Side-chain changes in an antibody Fv against BolA-like protein 3

A histidine in a loop between a helix and a strand marks this site on BolA-like protein 3 from Cucujiformia. The starting antibody Fv meets it with a heavy-chain tryptophan and lysine, while CDR-H3 lies against a nearby helix and the light chain covers the adjoining strands. All structures and binding changes described here are computed, and none is measured.

Target: MTTIFRSFLTKLRQATIPTNYTKGILGKKLYCQQSPVTEEQISSILKQKYPLATNITVEDVSGGCGAMFNIFIETNDFKGLTVVKQHRNVYETLKEQIKNIHGLHVETRIPK

Starting Fv: VH: QVQLVQSGSELKKPGASVKVSCKASGYTFTDHDMNWVRQAPGQGLEWMGWIKTSTGKPTYAQGFTGRFVFSLDTSVSTAYLQISSLKAEDTAVYYCARTLLDPGIGLGEPFGMDVWGQGTTVTVSS VL: DIQMTQSPSTLSASVGDRVTITCRASQSIRNWLAWYQQKPGKAPKLLIYKASTLQSGVPSRFSGSGSGTEFTLTISSLQPDDFATYYCQQVGREPWTFGQGTKLEIK

In silico complex, binder last:
């Protein structure tokens, strides 16, 4: 019985494989439902939170799925904070975005 | 005590379907995302992708598209892997594994997989 | 994709030996690397995450080091329970990828 619940398999396929990402050149590494979170959205939020930042870099590391991001922030706003507290500050700033993604990797630095 | 218990081994013919279950206990199911890992006979480990347990949103690695479906039933703290149109090359042990979150920093920062199911052997033969 | 290359592929050693297993990434993954131990017929067991942080319940004879592209797992004095296959995994960029494994055998 290879065709049990064809409507069930169609429903599963619709829920789990985004049609706009599984097609074309970019869909060869990851298949996903694209998240509403983007590099630009995260970057904008971080620029507002850290107006003294000398460097903010946000990279989607999920092949364009918006599911995982590497974040680098260099700012004097971190002076006097431990690395743990610096990272916690970033996570709290992005807490609403984190609900829609698998995760973040954060690196922080205080300028010389 | 934290554990993941998978459904039993399956023997299938090419073209059939299989659904592997992974029941979590001892922790809040939606706090840790779930990964699926394949290990073909005599081979290494291969990450198939993961599913965000709080939303049911999956991500699949290349090679695990179309025929492989991750799903959840949060009412019974269970993750599922369904494989349709089985091929002989799907013969492997399939593991579920929850994402490790570092309690010191990473409320949303994944660092690997700390708890694994015992594995489910799927054998596909004519 | 980030490729992870382990060396050696097979290592023979005796109880009490100090052993080192190397894992190389094809591009920088900073410290986003985990080490696993797997015995035949069993699921992998997490040993180390963040390149050097020891998982709870793992004996202190296990240690990890490295950052960027080169990482090592060291067992300071081998015990009989340590003969297994060891895998590294990068978690810095999806798809997450494993090394091909290092089988540690009794000499």
């Amino acid at each position: 019985m290879t065709t049990i619940f064809r409507s069930f398999l169609t429903k599963l396929r619709q829920a789990t494989i985004p049609t706009n990402y599984t097609k074309g050149i970019l869909g060869k590494k990851l298949y996903c439902q694209q998240s509403p979170v983007t590099e630009e959205q995260i970057s904008s939020i971080l620029k507002q939170k850290y107006p003294l930042a000398t460097n903010i870099t946000v990279e989607d590391v999920s092949g364009g799925c918006g599911a995982m991001f590497n974040i680098f922030i260099e700012t004097n706003d971190f002076k006097g904070l431990t690395v743990v507290k610096q990272h916690r500050n970033v996570y709290e700033t992005l807490k609403e975005q984190i609900k829609n993604i698998h995760g973040l990797h954060v690196e922080t630095r205080i300028p010389k | 005590q934290v554990q993941l218990v998978q459904s039993g081994s399956e023997l299938k013919k090419p073209g059939a379907s299989v659904k592997v279950s992974c029941k979590a206990s001892g922790y809040t199911f939606t706090d840790h995302d779930m990964n699926w890992v394949r290990q073909a006979p005599g081979q290494g480990l291969e990450w198939m992708g993961w599913i965000k347990t709080s939303t049911g949103k999956p991500t699949y690695a290349q090679g695990f598209t179309g025929r492989f479906v991750f799903s959840l039933d949060t009412s019974v703290s269970t993750a599922y892997l369904q494989i349709s149109s089985l091929k002989a090359e799907d013969t492997a042990v399939y593991y579920c594994a929850r994402t490790l979150l570092d309690p010191g920093i990473g409320l949303g920062e994944p660092f690997g997989m700390d708890v694994w199911g015992q594995g489910t052997t799927v054998t596909v033969s004519s | 994709d980030i490729q992870m290359t382990q060396s050696p592929s097979t290592l023979s050693a005796s109880v009490g030996d100090r052993v080192t297993i190397t894992c190389r990434a094809s591009q920088s993954i900073r410290n986003w690397l985990a080490w696993y131990q797997q015995k035949p017929g069993k699921a992998p067991k997490l040993l180390i995450y963040k390149a050097s942080t020891l998982q709870s319940g793992v004996p202190s004879r296990f240690s990890g080091s490295g950052s960027g592209t080169e990482f090592t797992l060291t067992i300071s004095s081998l015990q009989p329970d340590d003969f297994a296959t060891y895998y590294c995994q990068q978690v810095g960029r999806e798809p997450w990828t494993f090394g091909q494994g290092t089988k540690l055998e009794i000499k």

Numbering is sequential along each chain. Each mutant is compared with the parent, the best design up to that point.

Mutant 1. Heavy-chain K52R, G108S and F111I alter a lysine touching target I101 and H102, a glycine hydrogen-bonded to the L104 backbone, and a phenylalanine grazing H105. The modelled interface deteriorates. Arginine gains a bond to the target I98 backbone but leaves H102, and serine adds contact with Y91 and I98. Heavy-chain E109 loses target Y91, suggesting that the serine displaces a useful neighbor.

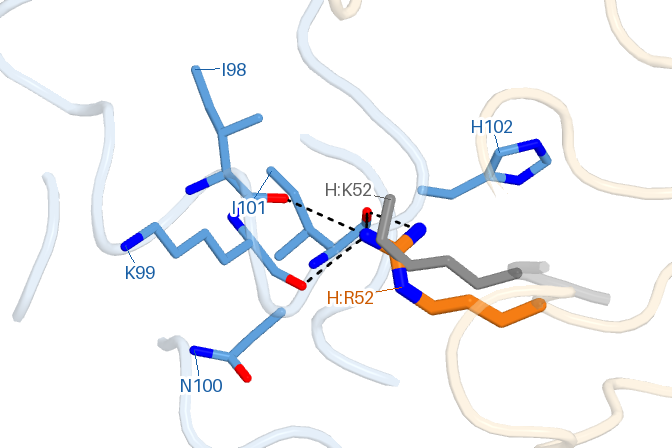
Heavy-chain K52R beside target I98, I101 and H102, with the old side chain gray, the new one orange and target residues blue. In every panel, a dashed line is a polar contact in that particular model; some don't hold up in repeat predictions, and the text doesn't count them.

Mutant 2. Heavy-chain T55D, at a residue skimming target K99, accompanies light-chain R93A and P95V. R93 forms a salt bridge with target E59 and touches V61, while P95 rests on L30. Predicted binding weakens greatly, and no reliable pose emerges. Losing the charge pair or the proline's constraint on CDR-L3 could each contribute.

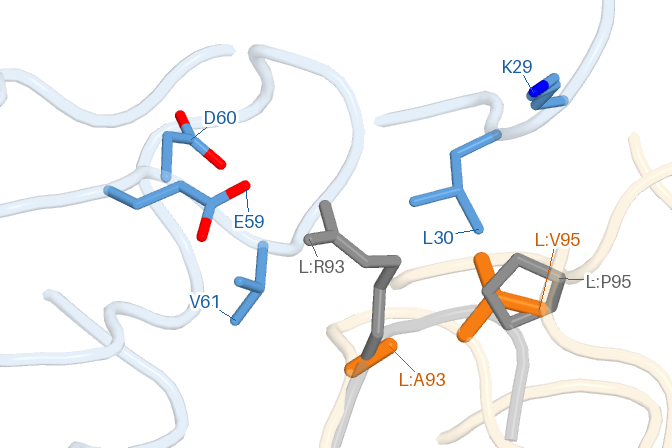
Light-chain R93A and P95V near target L30, E59 and V61, with the mutant laid onto the parent's pose.

Mutant 3. Heavy-chain W50L, K52R and E109M replace two partners of target H102 and a glutamate that hydrogen-bonds to Y91 and H105. This is a poorer predicted binder. Leucine still touches H102 and methionine Y91, but neither keeps the old hydrogen bonds, and arginine lacks the bond to I101. These polar losses probably outweigh a new bond from light-chain E94 to target H102.

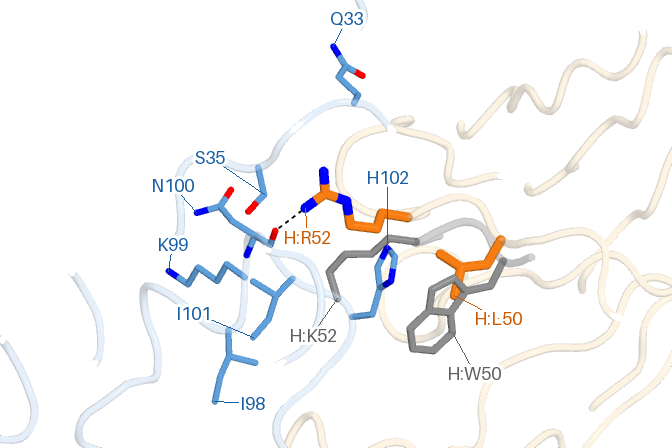
Heavy-chain K52R and W50L around target I101 and H102.

Mutant 4. Light-chain G92N adds a side chain to a glycine that lightly brushes target V61, N70 and H105. This change alone is predicted to diminish binding sharply, leaving the pose uncertain. There may be no room for asparagine, or the loop may need a backbone shape that glycine adopts most easily.

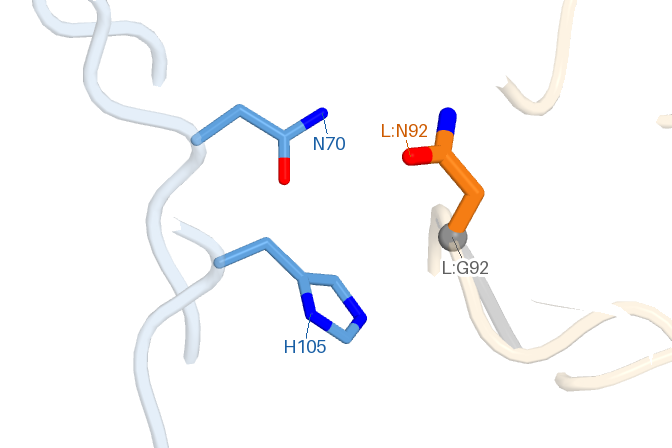
Light-chain G92N near target N70 and H105, with the mutant laid onto the parent's pose.

Mutant 5. Heavy-chain F111Y adds a hydroxyl to a ring at the fringe of target H105. Predicted binding is essentially unchanged. The tyrosine finds no lasting partner, consistent with a peripheral position.

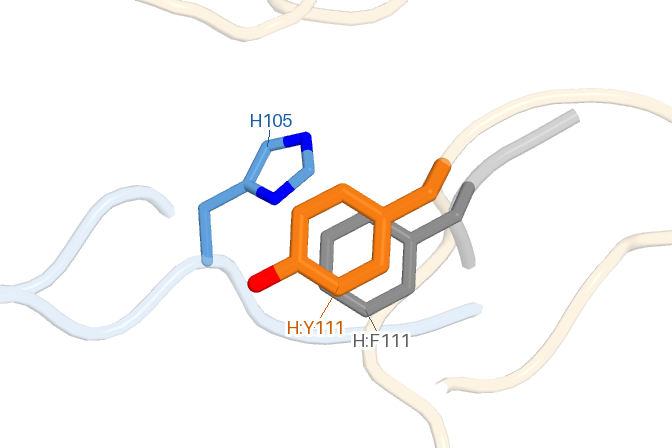
Heavy-chain F111Y beside target H105.

Mutant 6. Heavy-chain K57M, G104D and L107Y change a lysine lying against target Q33, a glycine whose backbone bonds to R88, and a leucine without steady contact. The modelled interface improves, and this mutant becomes the parent. Methionine extends to target I101 and H102, aspartate adds V84 while keeping the R88 bond, and tyrosine touches Y91 and bonds to E92. Broader coverage and an acid near R88 plausibly help, although the credit cannot be divided.

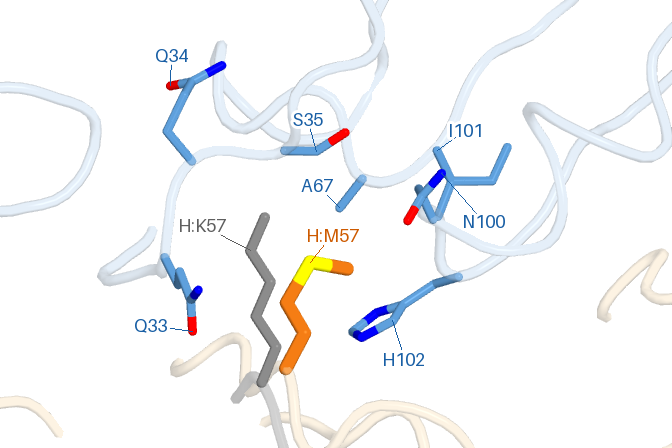
Heavy-chain K57M among target Q33, I101 and H102.

Mutant 7. Heavy-chain Y107Q and G108D are combined with light-chain V91I. The tyrosine contacts target Y91 and E92, while the glycine and valine make backbone bonds to L104 and H105, respectively. The set is expected to hurt badly and yields no dependable pose. Crowding or a buried charge beside the target strand is possible, but no single cause can be identified.

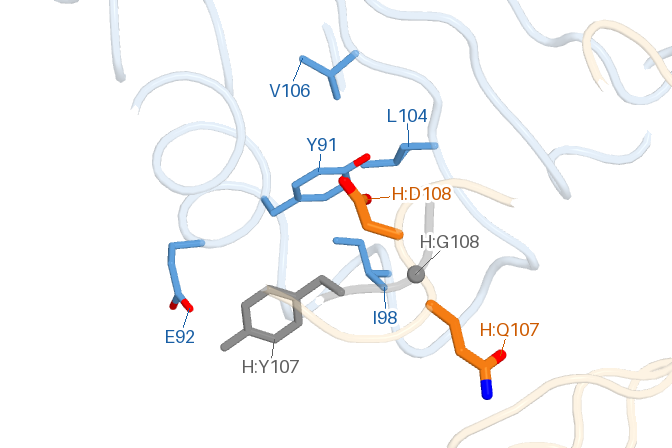
Heavy-chain G108D and Y107Q near target Y91, E92 and L104, with the mutant laid onto the parent's pose.

Mutant 8. Heavy-chain G108E joins light-chain W32L and E94M. G108 pairs with the target L104 backbone, W32 covers N70 and H105, and E94 pairs with the V61 backbone while touching S62 and M68. The modelled interface is about as good as the parent's. Both backbone pairings survive, the new glutamate reaches target I98 and methionine reaches L30, but leucine gives up N70. Gains and losses may cancel.

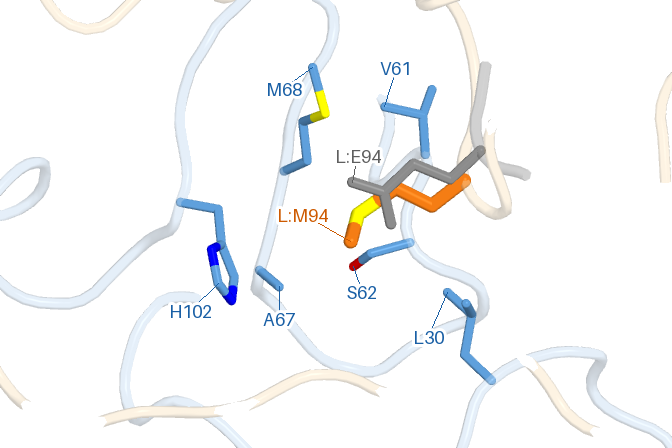
Light-chain E94M among target L30, V61, S62 and M68.

Mutant 9. Heavy-chain I105L and E109K come with light-chain R93F. I105 sits on target H87 and Y91, E109 on Y91 and H105, and R93 on E59 and V61. The result is a much poorer predicted binder. Leucine exchanges H87 for R88, lysine bonds to H87 instead of Y91, and phenylalanine cannot form the E59 salt bridge. That loss, together with a positive charge among target histidines, is a likely explanation.

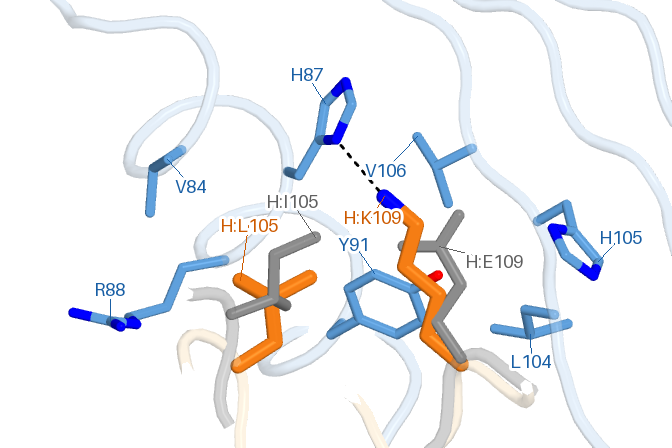
Heavy-chain E109K and I105L facing target H87, R88, Y91 and H105.

Mutant 10. Light-chain E94L replaces the glutamate lying against target S62 and M68 and paired with the V61 backbone. It is predicted to strengthen binding and is carried forward. Leucine preserves these contacts and adds target L30, while heavy-chain D33 gains a bond to H102 and heavy-chain M57 loses one. A nonpolar side chain probably suits the patch formed by L30 and M68 better than a carboxylate, which is costly to strip of water.

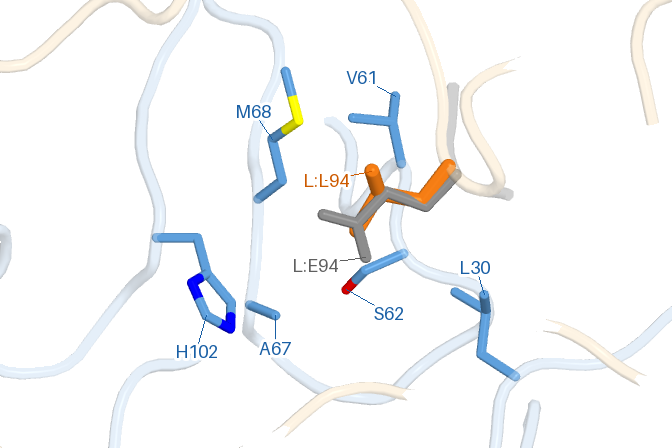
Light-chain E94L with target L30, V61, S62 and M68.

Mutant 11. Heavy-chain P58S, Y107Q and F111L change a proline skirting target Y31 to Q33, a tyrosine contacting Y91, E92 and I98, and a phenylalanine with no stable partner. Together they are predicted to boost binding, giving a new parent. All three new side chains make only marginal contact, though heavy-chain M57 regains target H102. The contacts do not explain the gain, but the tyrosine is evidently dispensable here, and Y107Q is unlikely to account for mutant 7 by itself.

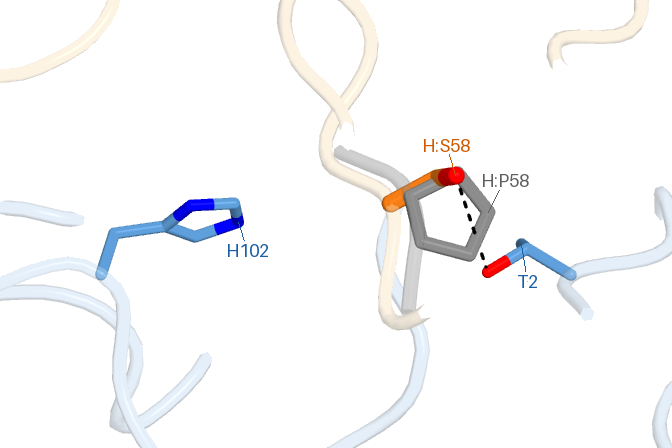
Heavy-chain P58S with target T2 and H102, with the old binder laid onto the new pose.

Mutant 12. Heavy-chain D33H and G108M alter residues bonded to target H102 and the L104 backbone, and light-chain P95M alters the proline on L30. The changes are expected to hurt. Histidine bonds to the H102 backbone and heavy-chain M108 reaches I98, but heavy-chain W50 loses its H102 bond and light-chain M95 scarcely meets L30. Disturbance around target H102 and L30 seems to outweigh the added contact.

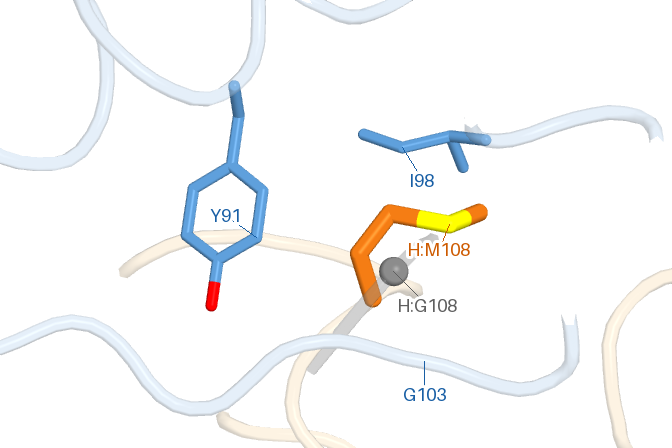
Heavy-chain G108M near target Y91, I98 and G103.

Mutant 13. Light-chain W32T, L94V and P95W replace the tryptophan on target N70 and H105, the leucine on L30, S62 and M68, and the proline on L30. The modelled interface deteriorates. The pose shifts, threonine loses N70, valine falls short of L30, and the new tryptophan lies on Y31 instead. Uncovering both L30 and N70 may be responsible.

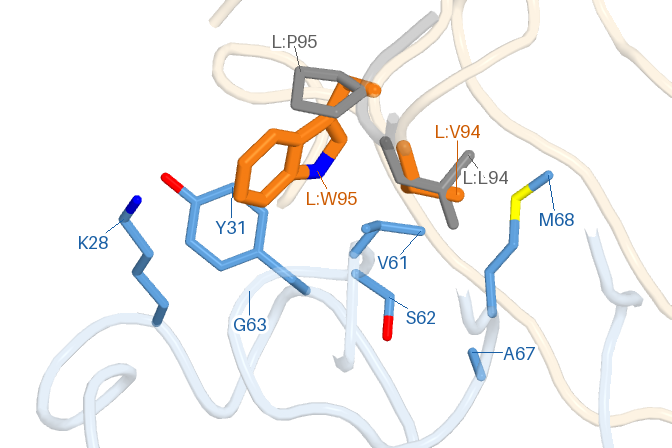
Light-chain L94V and P95W near target Y31, V61, S62 and M68.

Mutant 14. Heavy-chain T59N changes a threonine that touches target L30 and bonds to H102. Light-chain R30Y and L94K change the salt-bridge partner of target E107 and the leucine on L30 and M68. Predicted binding falls steeply. In a shifted pose, asparagine loses both threonine contacts, tyrosine touches E107 without pairing its charge, and lysine leaves L30. Returning a charge to this nonpolar patch probably compounds the polar losses.

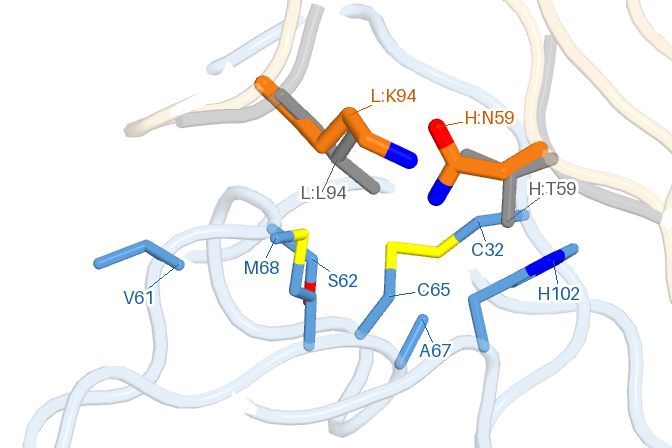
Light-chain L94K and heavy-chain T59N near target S62, M68 and H102.

Mutant 15. Heavy-chain S58L and E109F are paired with light-chain L94A. The serine grazes target Y31 to Q33 and H102, the glutamate bonds to Y91 and touches H105, and the leucine spans L30, S62 and M68. Predicted binding holds roughly level. The pose moves, heavy-chain L58 gains backbone bonds to target Q33, phenylalanine retains Y91 and H105, and alanine keeps L30 but loses M68. The Q33 contacts may offset the losses.

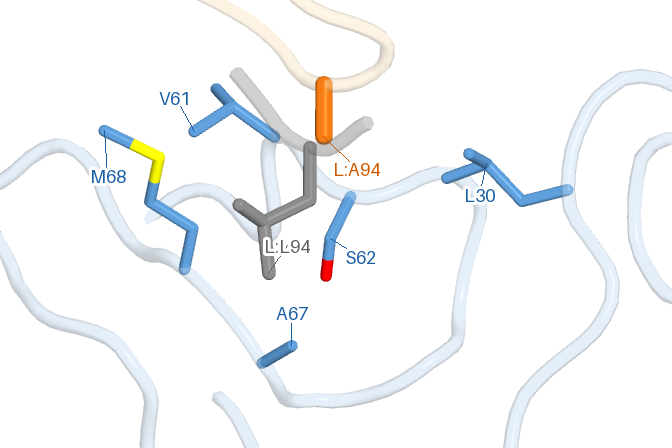
Light-chain L94A beside target L30, S62 and M68.

Mutant 16. Heavy-chain D33Y, K52H and T59E replace two hydrogen-bond partners of target H102 and the lysine touching K99 and I101. The combination is predicted to weaken binding severely, and no convincing pose is found. Bulkier residues at heavy-chain 33 and 59 may leave too little space for the target histidine.

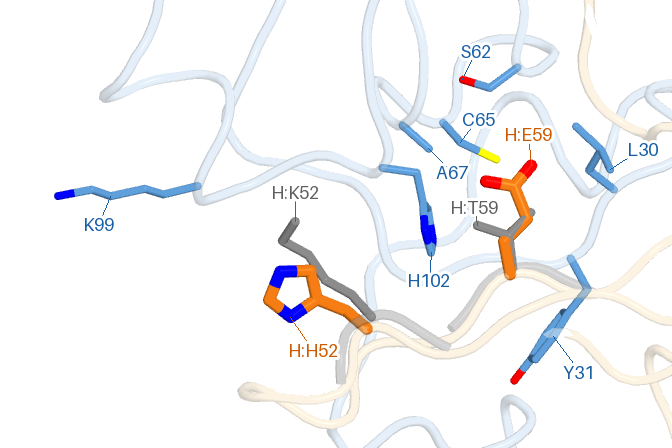
Heavy-chain K52H and T59E near target L30, K99 and H102, with the mutant laid onto the parent's pose.

Mutant 17. Heavy-chain D104G and I105E alter residues lying along target V84, H87, R88 and Y91, and light-chain R93F removes the partner of E59. This mutant is a poorer predicted binder. Glycine keeps the R88 bond but loses V84, while glutamate bonds to H87 and leaves R88 and Y91. Weaker nonpolar packing on the helix and the missing salt bridge are both plausible causes.

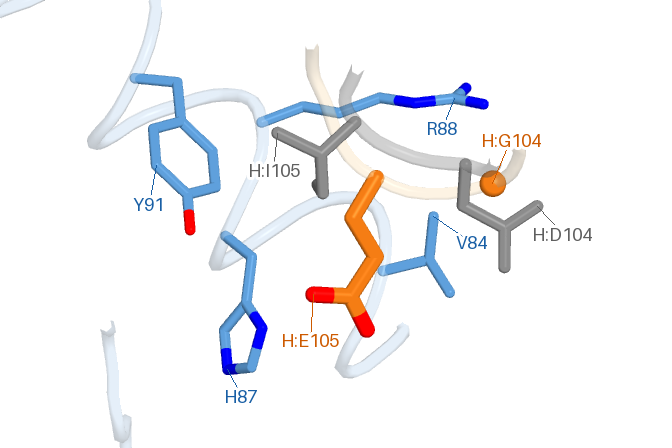
Heavy-chain I105E and D104G against target V84, H87, R88 and Y91.

The best design is mutant 11, a far better predicted binder than the start, with a confidently modelled interface. It carries heavy-chain K57M, P58S, G104D, L107Q and F111L, and light-chain E94L.

Final Fv: VH: QVQLVQSGSELKKPGASVKVSCKASGYTFTDHDMNWVRQAPGQGLEWMGWIKTSTGMSTYAQGFTGRFVFSLDTSVSTAYLQISSLKAEDTAVYYCARTLLDPDIGQGEPLGMDVWGQGTTVTVSS VL: DIQMTQSPSTLSASVGDRVTITCRASQSIRNWLAWYQQKPGKAPKLLIYKASTLQSGVPSRFSGSGSGTEFTLTISSLQPDDFATYYCQQVGRLPWTFGQGTKLEIK

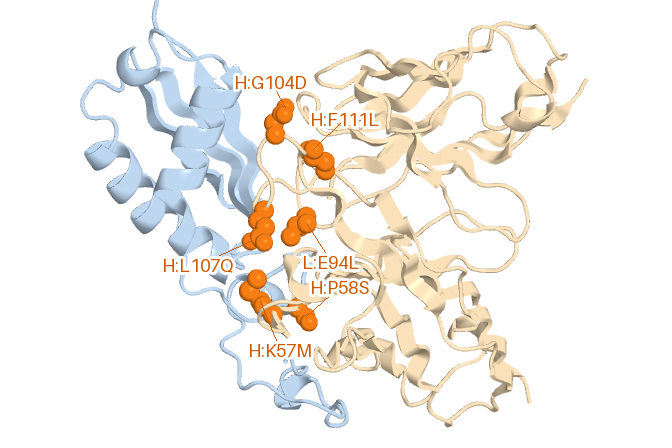
The final complex, with the target pale blue, the binder pale orange and side chains that differ from the start as orange spheres.

The predictions favor surrounding target H102 with hydrogen-bonding side chains at heavy-chain D33, W50 and T59, with K52 and M57 covering the adjacent loop. On the target helix, they favor nonpolar heavy-chain I105 beside D104. Heavy-chain G108 and E109 hold target L104, Y91 and H105, although some mutants tolerate other side chains there, and heavy-chain 107 and 111 need little target contact.

In the light chain, the clearest predicted preferences, each from a single change, are glycine at 92 and leucine over glutamate at 94, facing target L30 and M68. The predictions also favor keeping light-chain R30 and R93 opposite target E107 and E59, and P95 against L30, though this evidence comes from combined changes. They argue against adding a side chain at light-chain 92, placing charge at light-chain 94, breaking the salt bridges or crowding target H102.